Scientist: The target is baseplate assembly protein W, and the binder is a 93-residue minibinder.

Target sequence: MSGRGNTTTEPTNGVNMLGMDRNTGKPLSGVDHICQSIVDILTTPLGTRVMLPEYGSKLFDLVDNPTDPSLAMRIMMESAGAIARWEPRVRIDRINVLAVDIGKITILIIATDIETQQRLEFNNMELIF

Starting binder: MSIKEKVKEFIKKLPPEKKKYQKELLDFIIEYPEYFDEEQVEKILEKIAKAKNPKDFIEILKEIWPQMIIIAVQEKSPKAEELLEFFLEELKK

Predicted complex (target, then binder):
Amino acid sequence: MSGRGNTTTEPTNGVNMLGMDRNTGKPLSGVDHICQSIVDILTTPLGTRVMLPEYGSKLFDLVDNPTDPSLAMRIMMESAGAIARWEPRVRIDRINVLAVDIGKITILIIATDIETQQRLEFNNMELIF
Amino acid sequence: MSIKEKVKEFIKKLPPEKKKYQKELLDFIIEYPEYFDEEQVEKILEKIAKAKNPKDFIEILKEIWPQMIIIAVQEKSPKAEELLEFFLEELKK
């Protein structure tokens, strides 16, 4: 079975379209589906979806900037805004930037599922650009 | 006493030299009290009372900036955006 030849550029949360876990092939919970949605929103540069050019976030532009003492705050602001626009199932309670590396942001997100009131904790969400 | 009333009473007693840095934050809490809990507000007020310099105030803002960001985004509040821009400028100093 050699169908998984490219394993280094995928988002690190392991969730795919249709709500299936990429690693196991099992159906994803609603929490894992929300995680995949958030990762997709934050890692999609604006203008890359032809039919929906406003979809995504500006985080790609922030990763390219030189060292900025306000960088973590700008990342939090853009992340909160993009999630609020494109993931209506959640209310964001907390965002922290854990690390910024070349082509990668590691972020903590605490949210609440609006319908179920379930607390959602994404403690080490890796965003690969 | 409600969060709004507690903060308003605190502002009345605040020395003029502290109003330069803290009033905008306190007015923000008064406008959006549902985003804070009573224990958090009491701790913020205690820290403001003990603050001696701008660095102490910046540390207070760091503790609540997730609420500031969330309110700015979810309420589309120009006031929250102005407070965040102020905070960013103070971090550069």

What is the site like?

Colleague: It spans a target helix bearing Met73, Arg74, Met76, Met77 and Ala80, a strand from Arg91 to Ile95, and loop residues Pro69 and Ser70. All structures and outcomes here are computed, with nothing measured in a lab.

Scientist: Call the best binder so far the template. Assess whether leucine in place of its Val73, with phenylalanine in place of Leu88, damages binding.

Colleague: It does; predicted binding suffers. Neither the start nor this mutant docks convincingly, so contacts can't explain why.

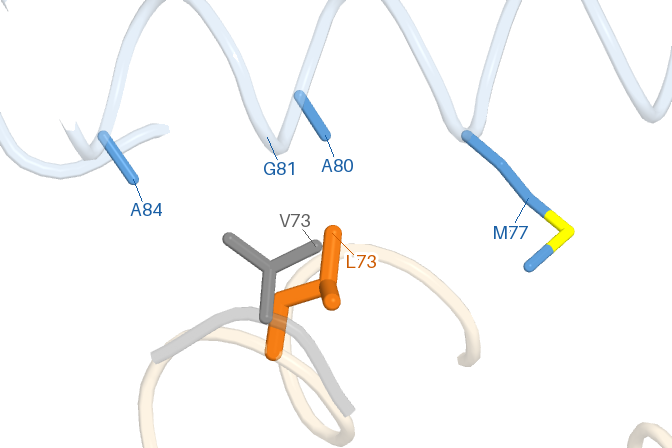
Leucine (orange) in place of binder Val73 (gray), with target Met77, Ala80 and Gly81 (blue). Dashes in these pictures mark polar contacts in a single prediction; only those that persist from model to model count as bonds in the text.

Scientist: With leucine in place of Trp65 and lysine in place of Leu88, does binding go down?

Colleague: No, it is predicted to rise sharply, and this becomes the template. A credible binding pose appears, although Leu65 makes no lasting contact and Lys88 sits near the similarly charged target Arg74. Removing the bulky tryptophan may let the binder's fourth helix settle, but neither mutation is tested alone.

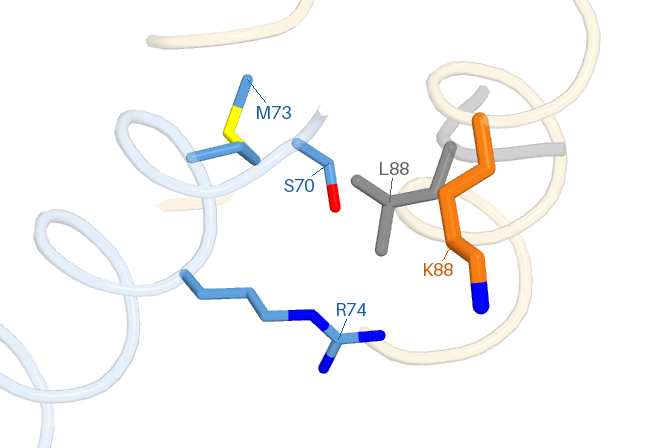
Lysine in place of Leu88, with target Ser70, Met73 and Arg74.

Scientist: Say whether methionine in place of Gln74 and tyrosine in place of Phe87 raise binding.

Colleague: They don't; they greatly lower predicted binding. Gln74 hydrogen-bonds to the backbone of target Ile92, and Phe87 rests on target Met73. The mutant has no reliable placement, perhaps partly because methionine lacks glutamine's amide.

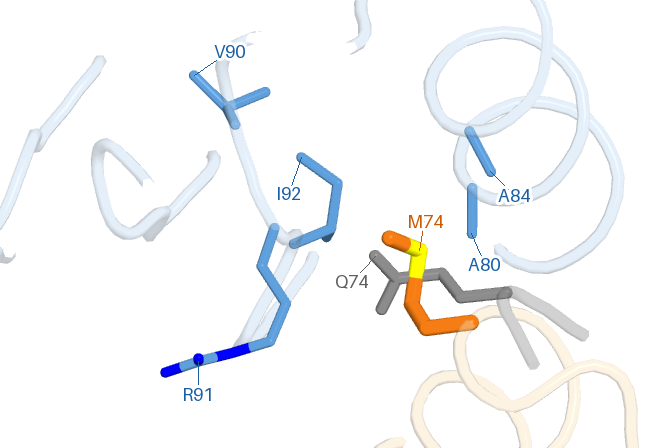
Methionine in place of Gln74, with target Ala80, Ala84 and Ile92.

Scientist: I'm worried that glutamine in place of Tyr35, valine for Pro66, tyrosine for Gln74 and asparagine for Leu84 might wreck binding. Should I be?

Colleague: Yes, binding is predicted to worsen greatly, and docking becomes uncertain. In the template, Pro66 and Leu84 cover the target's methionines, a greasy surface that polar asparagine probably suits poorly.

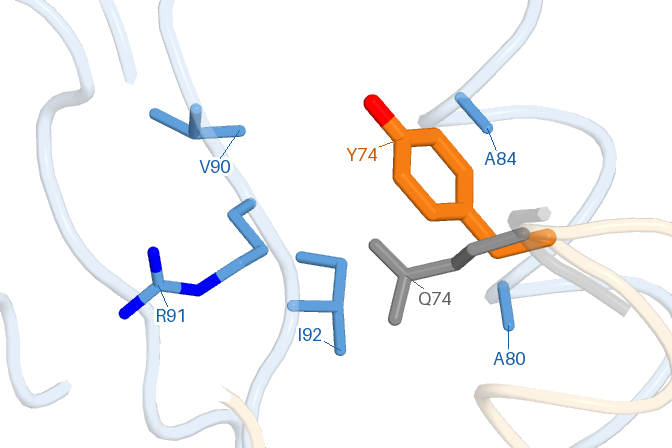
Tyrosine in place of Gln74, overlaid on the earlier pose, with target Ala80 and Ile92.

Scientist: Do methionine in place of Gln67, valine for Leu84, and tyrosines for Phe87 and Leu91 give the target a stronger partner?

Colleague: No, a weaker one is predicted. Val84 and Tyr87 still meet the target's methionines, while position 91 moves from target Ser70 to Pro69. The contacts offer no clear cause.

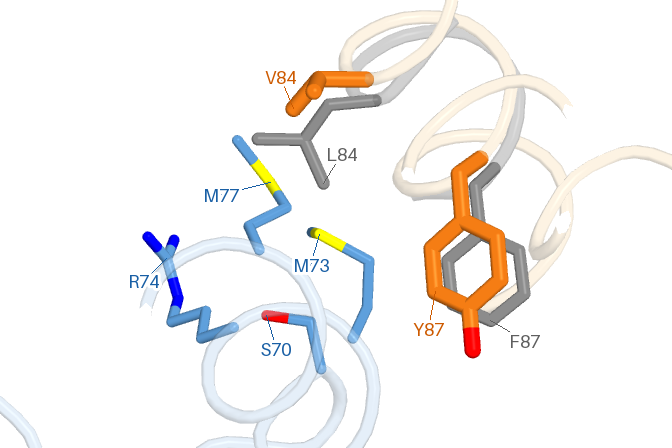
Valine in place of Leu84 and tyrosine in place of Phe87, with target Met73 and Met77.

Scientist: Do aspartate in place of Glu34, threonine for Gln67, and serines for Gln74 and Leu91 reduce the binder's hold?

Colleague: Yes, the modelled hold is much reduced, with no dependable pose. Glu34, Gln74 and Leu91 reach target Arg91, Ile92 and Ser70 respectively, and smaller side chains may fall short.

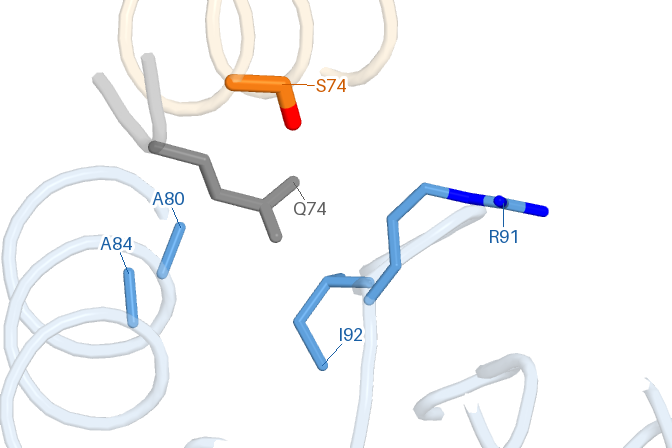
Serine in place of Gln74, with target Ala80, Arg91 and Ile92.

Scientist: Assess whether methionine in place of Pro66, asparagine for Val73, histidine for Phe87 and glutamine for Lys88 damage binding.

Colleague: They do; predicted binding suffers badly, and the placement is unclear. Val73 lies against target Met77 and Ala80, and Phe87 against target Met73. Burying polar groups there probably costs hydrogen bonds to water without replacing them.

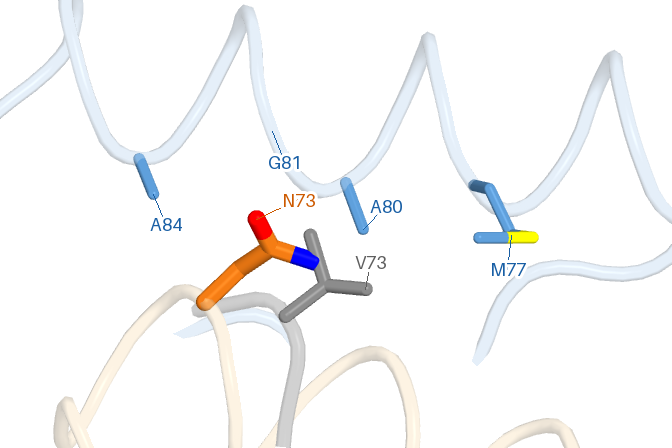
Asparagine in place of Val73, with target Met77 and Ala80.

Scientist: With glutamine in place of Glu34, tryptophan for Tyr35 and isoleucine for Pro66, does binding go down?

Colleague: Yes, computed binding drops steeply, leaving no trustworthy pose. The template's Glu34 and Tyr35 meet target Arg91, and Pro66 meets target Met73 and Met76. Larger residues may crowd these spots.

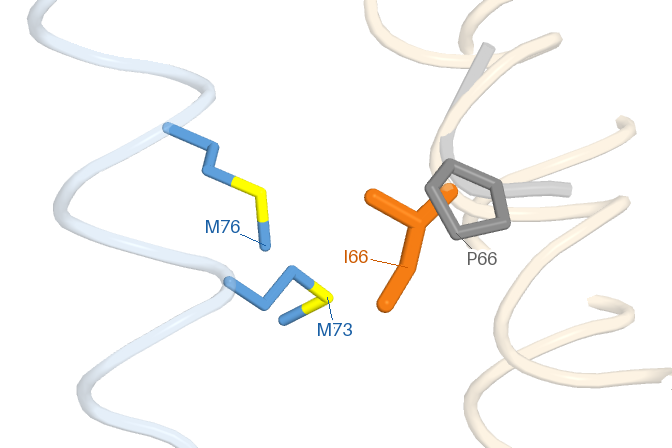
Isoleucine in place of Pro66, with target Met73 and Met76.

Scientist: Say whether histidine in place of Val73 and glutamate in place of Gln74 raise binding.

Colleague: They don't; expected binding falls a long way, and docking is unresolved. Histidine may fit valine's nonpolar seat poorly, and charged glutamate's side chain cannot donate a hydrogen bond to the backbone of target Ile92.

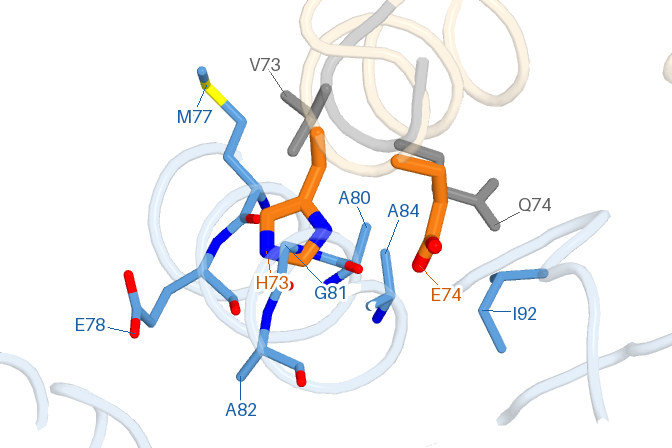
Histidine in place of Val73 and glutamate in place of Gln74, overlaid on the earlier pose, with target Met77 and Ile92.

Scientist: Should I worry that valine in place of Ile69 and leucine in place of Ile70 might wreck binding?

Colleague: No, they are predicted to enhance it, and both join the template. Val69 touches target Met76 instead of Met73, Leu70 stays on the target strand, and binder Leu65 now reaches both those methionines. Since the chemistry hardly changes, better shape matching is the likely reason.

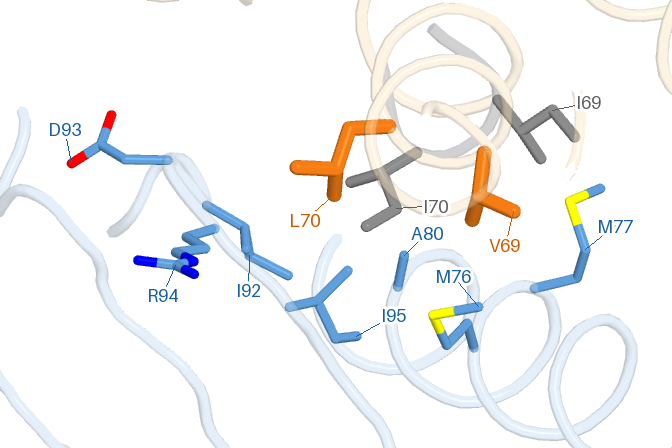
Valine in place of Ile69 and leucine in place of Ile70, with target Met76, Met77 and Ile92.

Scientist: Do isoleucines in place of Leu65 and Leu70, leucine for Val73 and lysine for Leu84 make a stronger partner?

Colleague: No, a far weaker one is predicted, with no convincing pose. Leu84 covers target Met73 and Met77, where lysine's charge is probably unwelcome, and the other mutations reshape existing hydrophobic contacts.

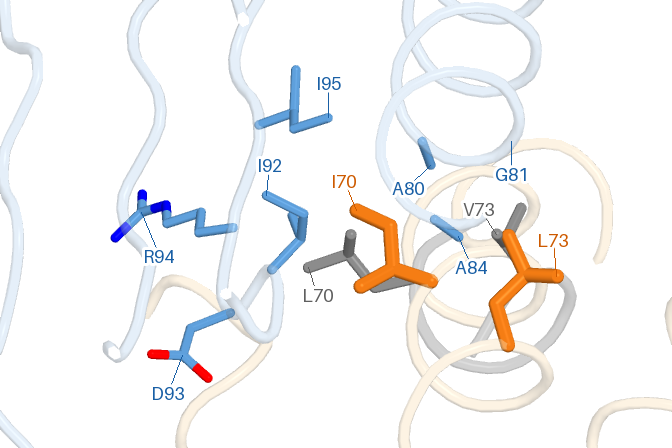
Isoleucine in place of Leu70 and leucine in place of Val73, with target Ala80 and Ile92.

Scientist: Do glutamate in place of Asp37, valine for Ile60 and glycine for Pro66 reduce the hold?

Colleague: No, the modelled hold becomes firmer, and all three carry forward. Gly66 only grazes target Met76 and Ile95, which proline presses against, while Leu70 gains target Asp93. Glycine may make room, though positions 37 and 60 could act indirectly.

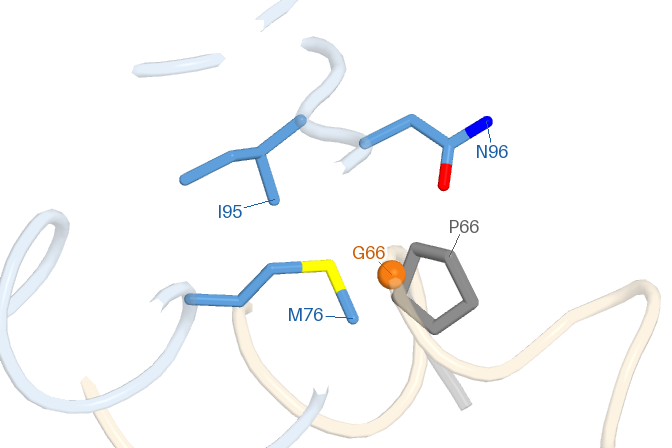
Glycine in place of Pro66, with target Met76 and Ile95.

Scientist: Assess whether glutamate in place of Lys4, serine for Pro15 and tyrosine for Gln74 damage binding.

Colleague: They don't; predicted binding is about level, so the template stays. Positions 4 and 15 lack steady contacts, and Tyr74 keeps the hydrogen bond to target Ile92. Tyrosine therefore needn't be what hurts the earlier mutant containing it.

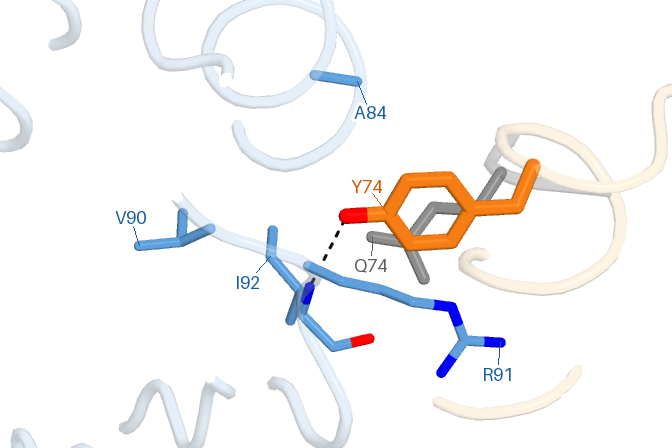
Tyrosine in place of Gln74, with target Arg91 and Ile92.

Scientist: With lysine in place of Tyr35, tyrosines for Leu70 and Val73, and tryptophan for Leu91, does binding go down?

Colleague: Yes, predicted binding plunges, and no clear pose remains. Leu70 lies along the target strand and Val73 against target Ala80, where aromatic rings are probably too bulky.

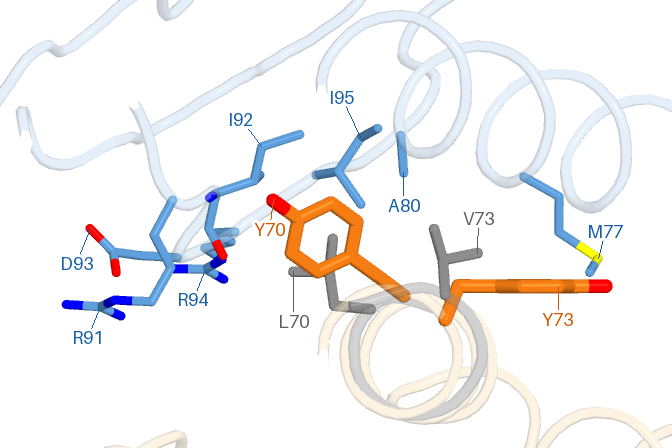
Tyrosines in place of Leu70 and Val73, overlaid on the earlier pose, with target Ala80 and Ile92.

Scientist: Say whether alanine in place of Val7, serine for Phe28, asparagine for Gln67 and lysine for Glu82 raise binding.

Colleague: They do in the prediction, making this the template. None of these positions steadily touches the target before or after, so contacts leave the gain unexplained.

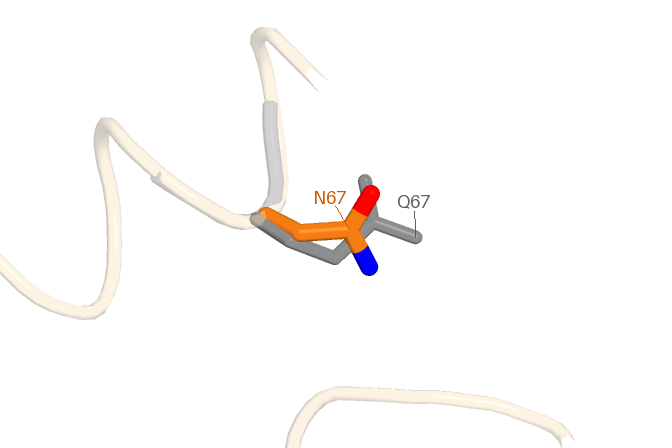
Asparagine in place of Gln67, with no target residue near enough to draw.

Scientist: Should I worry about isoleucines in place of Val69 and Val73, serine for binder Ala80 and leucine for Lys88?

Colleague: Yes, binding is predicted to worsen. The like charge beside target Arg74 is gone, but Leu84 loses target Met77 and Leu91 loses target Pro69. The larger isoleucines may nudge the binder's fifth helix away.

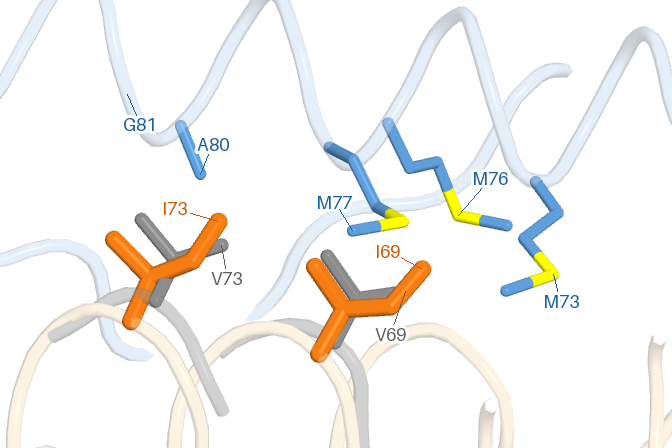
Isoleucines in place of Val69 and Val73, with target Met73, Met76 and Met77.

Scientist: Do leucine in place of Val69, lysine for Leu70, valine for Gln74 and tryptophan for Glu75 make a stronger partner?

Colleague: No, a much weaker one is expected, without a reliable pose. Tryptophan cannot keep Glu75's salt bridge to target Arg91, valine's side chain cannot hydrogen-bond, and lysine brings charge to leucine's packing site. Any of these could contribute.

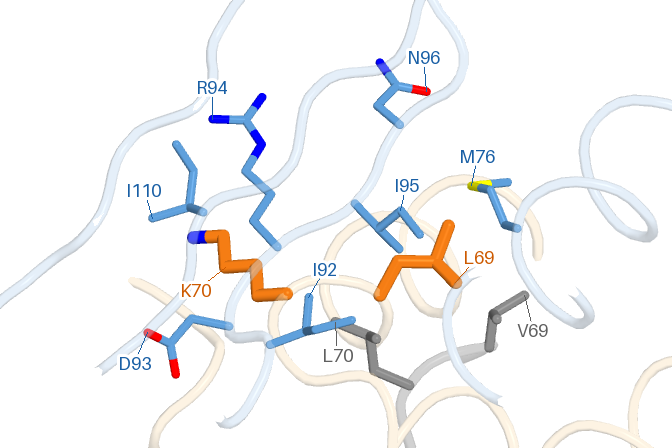
Leucine in place of Val69 and lysine in place of Leu70, overlaid on the earlier pose, with target Met76 and Arg94.

Scientist: Do glutamate in place of Lys23, aspartate for Glu34 and alanine for Leu70 reduce the hold?

Colleague: Yes, the computed hold is greatly reduced. Ala70 loses target Asp93 and Ile95, and the binder shifts. A new salt bridge from binder Glu63 to target Arg94 apparently cannot compensate.

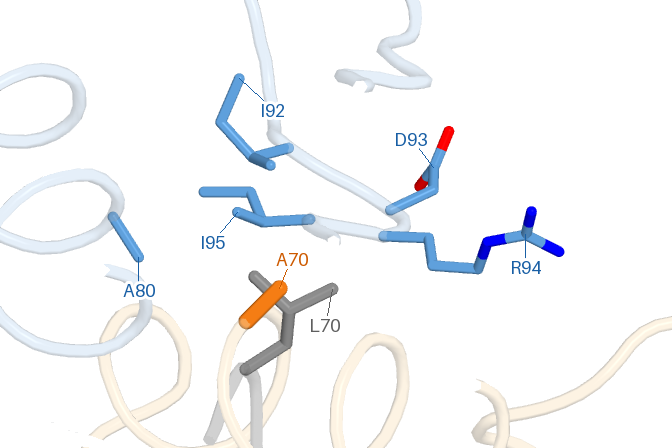
Alanine in place of Leu70, with target Ile92, Arg94 and Ile95.

Scientist: Assess whether isoleucine in place of Leu65, glutamine for Leu70, asparagine for Gln74 and alanine for Lys88 damage binding.

Colleague: They do; predicted binding suffers heavily. Ile65 and Ala88 merely brush target Met73, Gln70 loses target Arg94 and Ile95, and the shorter Asn74 misses the backbone hydrogen bond. Both halves of the interface seem to loosen.

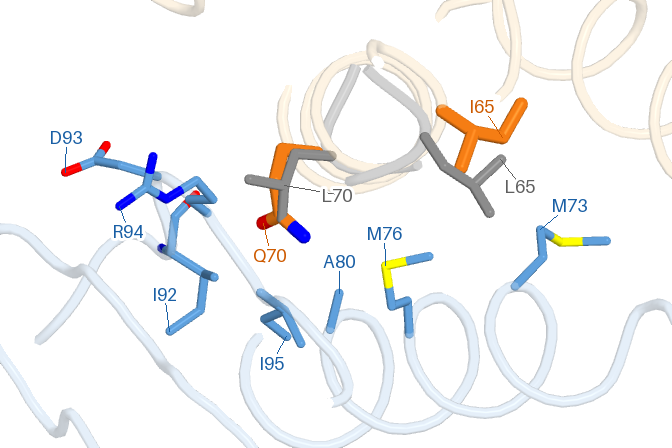
Isoleucine in place of Leu65 and glutamine in place of Leu70, with target Met73, Met76 and Ile92.

Scientist: Which design is best overall?

Colleague: The current template, predicted to bind far better than the start. It carries Ala7, Ser28, Glu37, Val60, Leu65, Gly66, Asn67, Val69, Leu70, Lys82 and Lys88.

Final binder: MSIKEKAKEFIKKLPPEKKKYQKELLDSIIEYPEYFEEEQVEKILEKIAKAKNPKDFIEVLKEILGNMVLIAVQEKSPKAEKLLEFFKEELKK

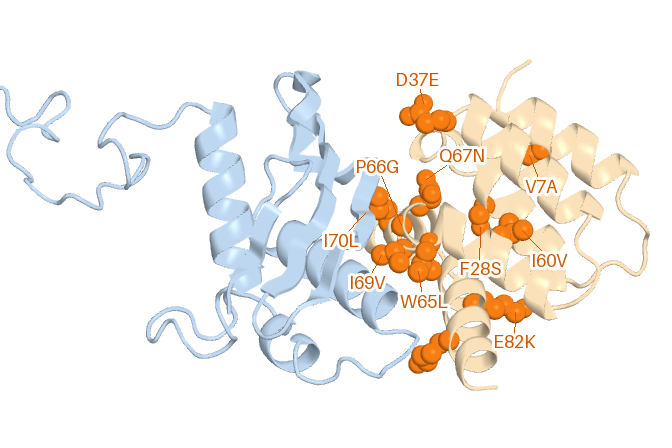
The final complex, with the target pale blue, the binder pale orange and mutated side chains as orange spheres.

Scientist: So what does this target want from a binder?

Colleague: The predictions favor closely fitted aliphatic side chains over the target's methionine-rich helix: leucines at binder positions 65 and 84, and valines at 69 and 73. Along the target strand they favor Leu70 for packing, a hydrogen-bond donor at 74 long enough to reach the backbone of target Ile92, and Glu75 opposite target Arg91. Leu91 covers the target loop, and Lys88 leans on target Met73 despite the nearby positive charge.

They disfavor small, polar or aromatic replacements for Leu70, larger or polar ones for Val73, and polar ones for Leu84. Every mutant combines mutations, so each of these preferences is an inference.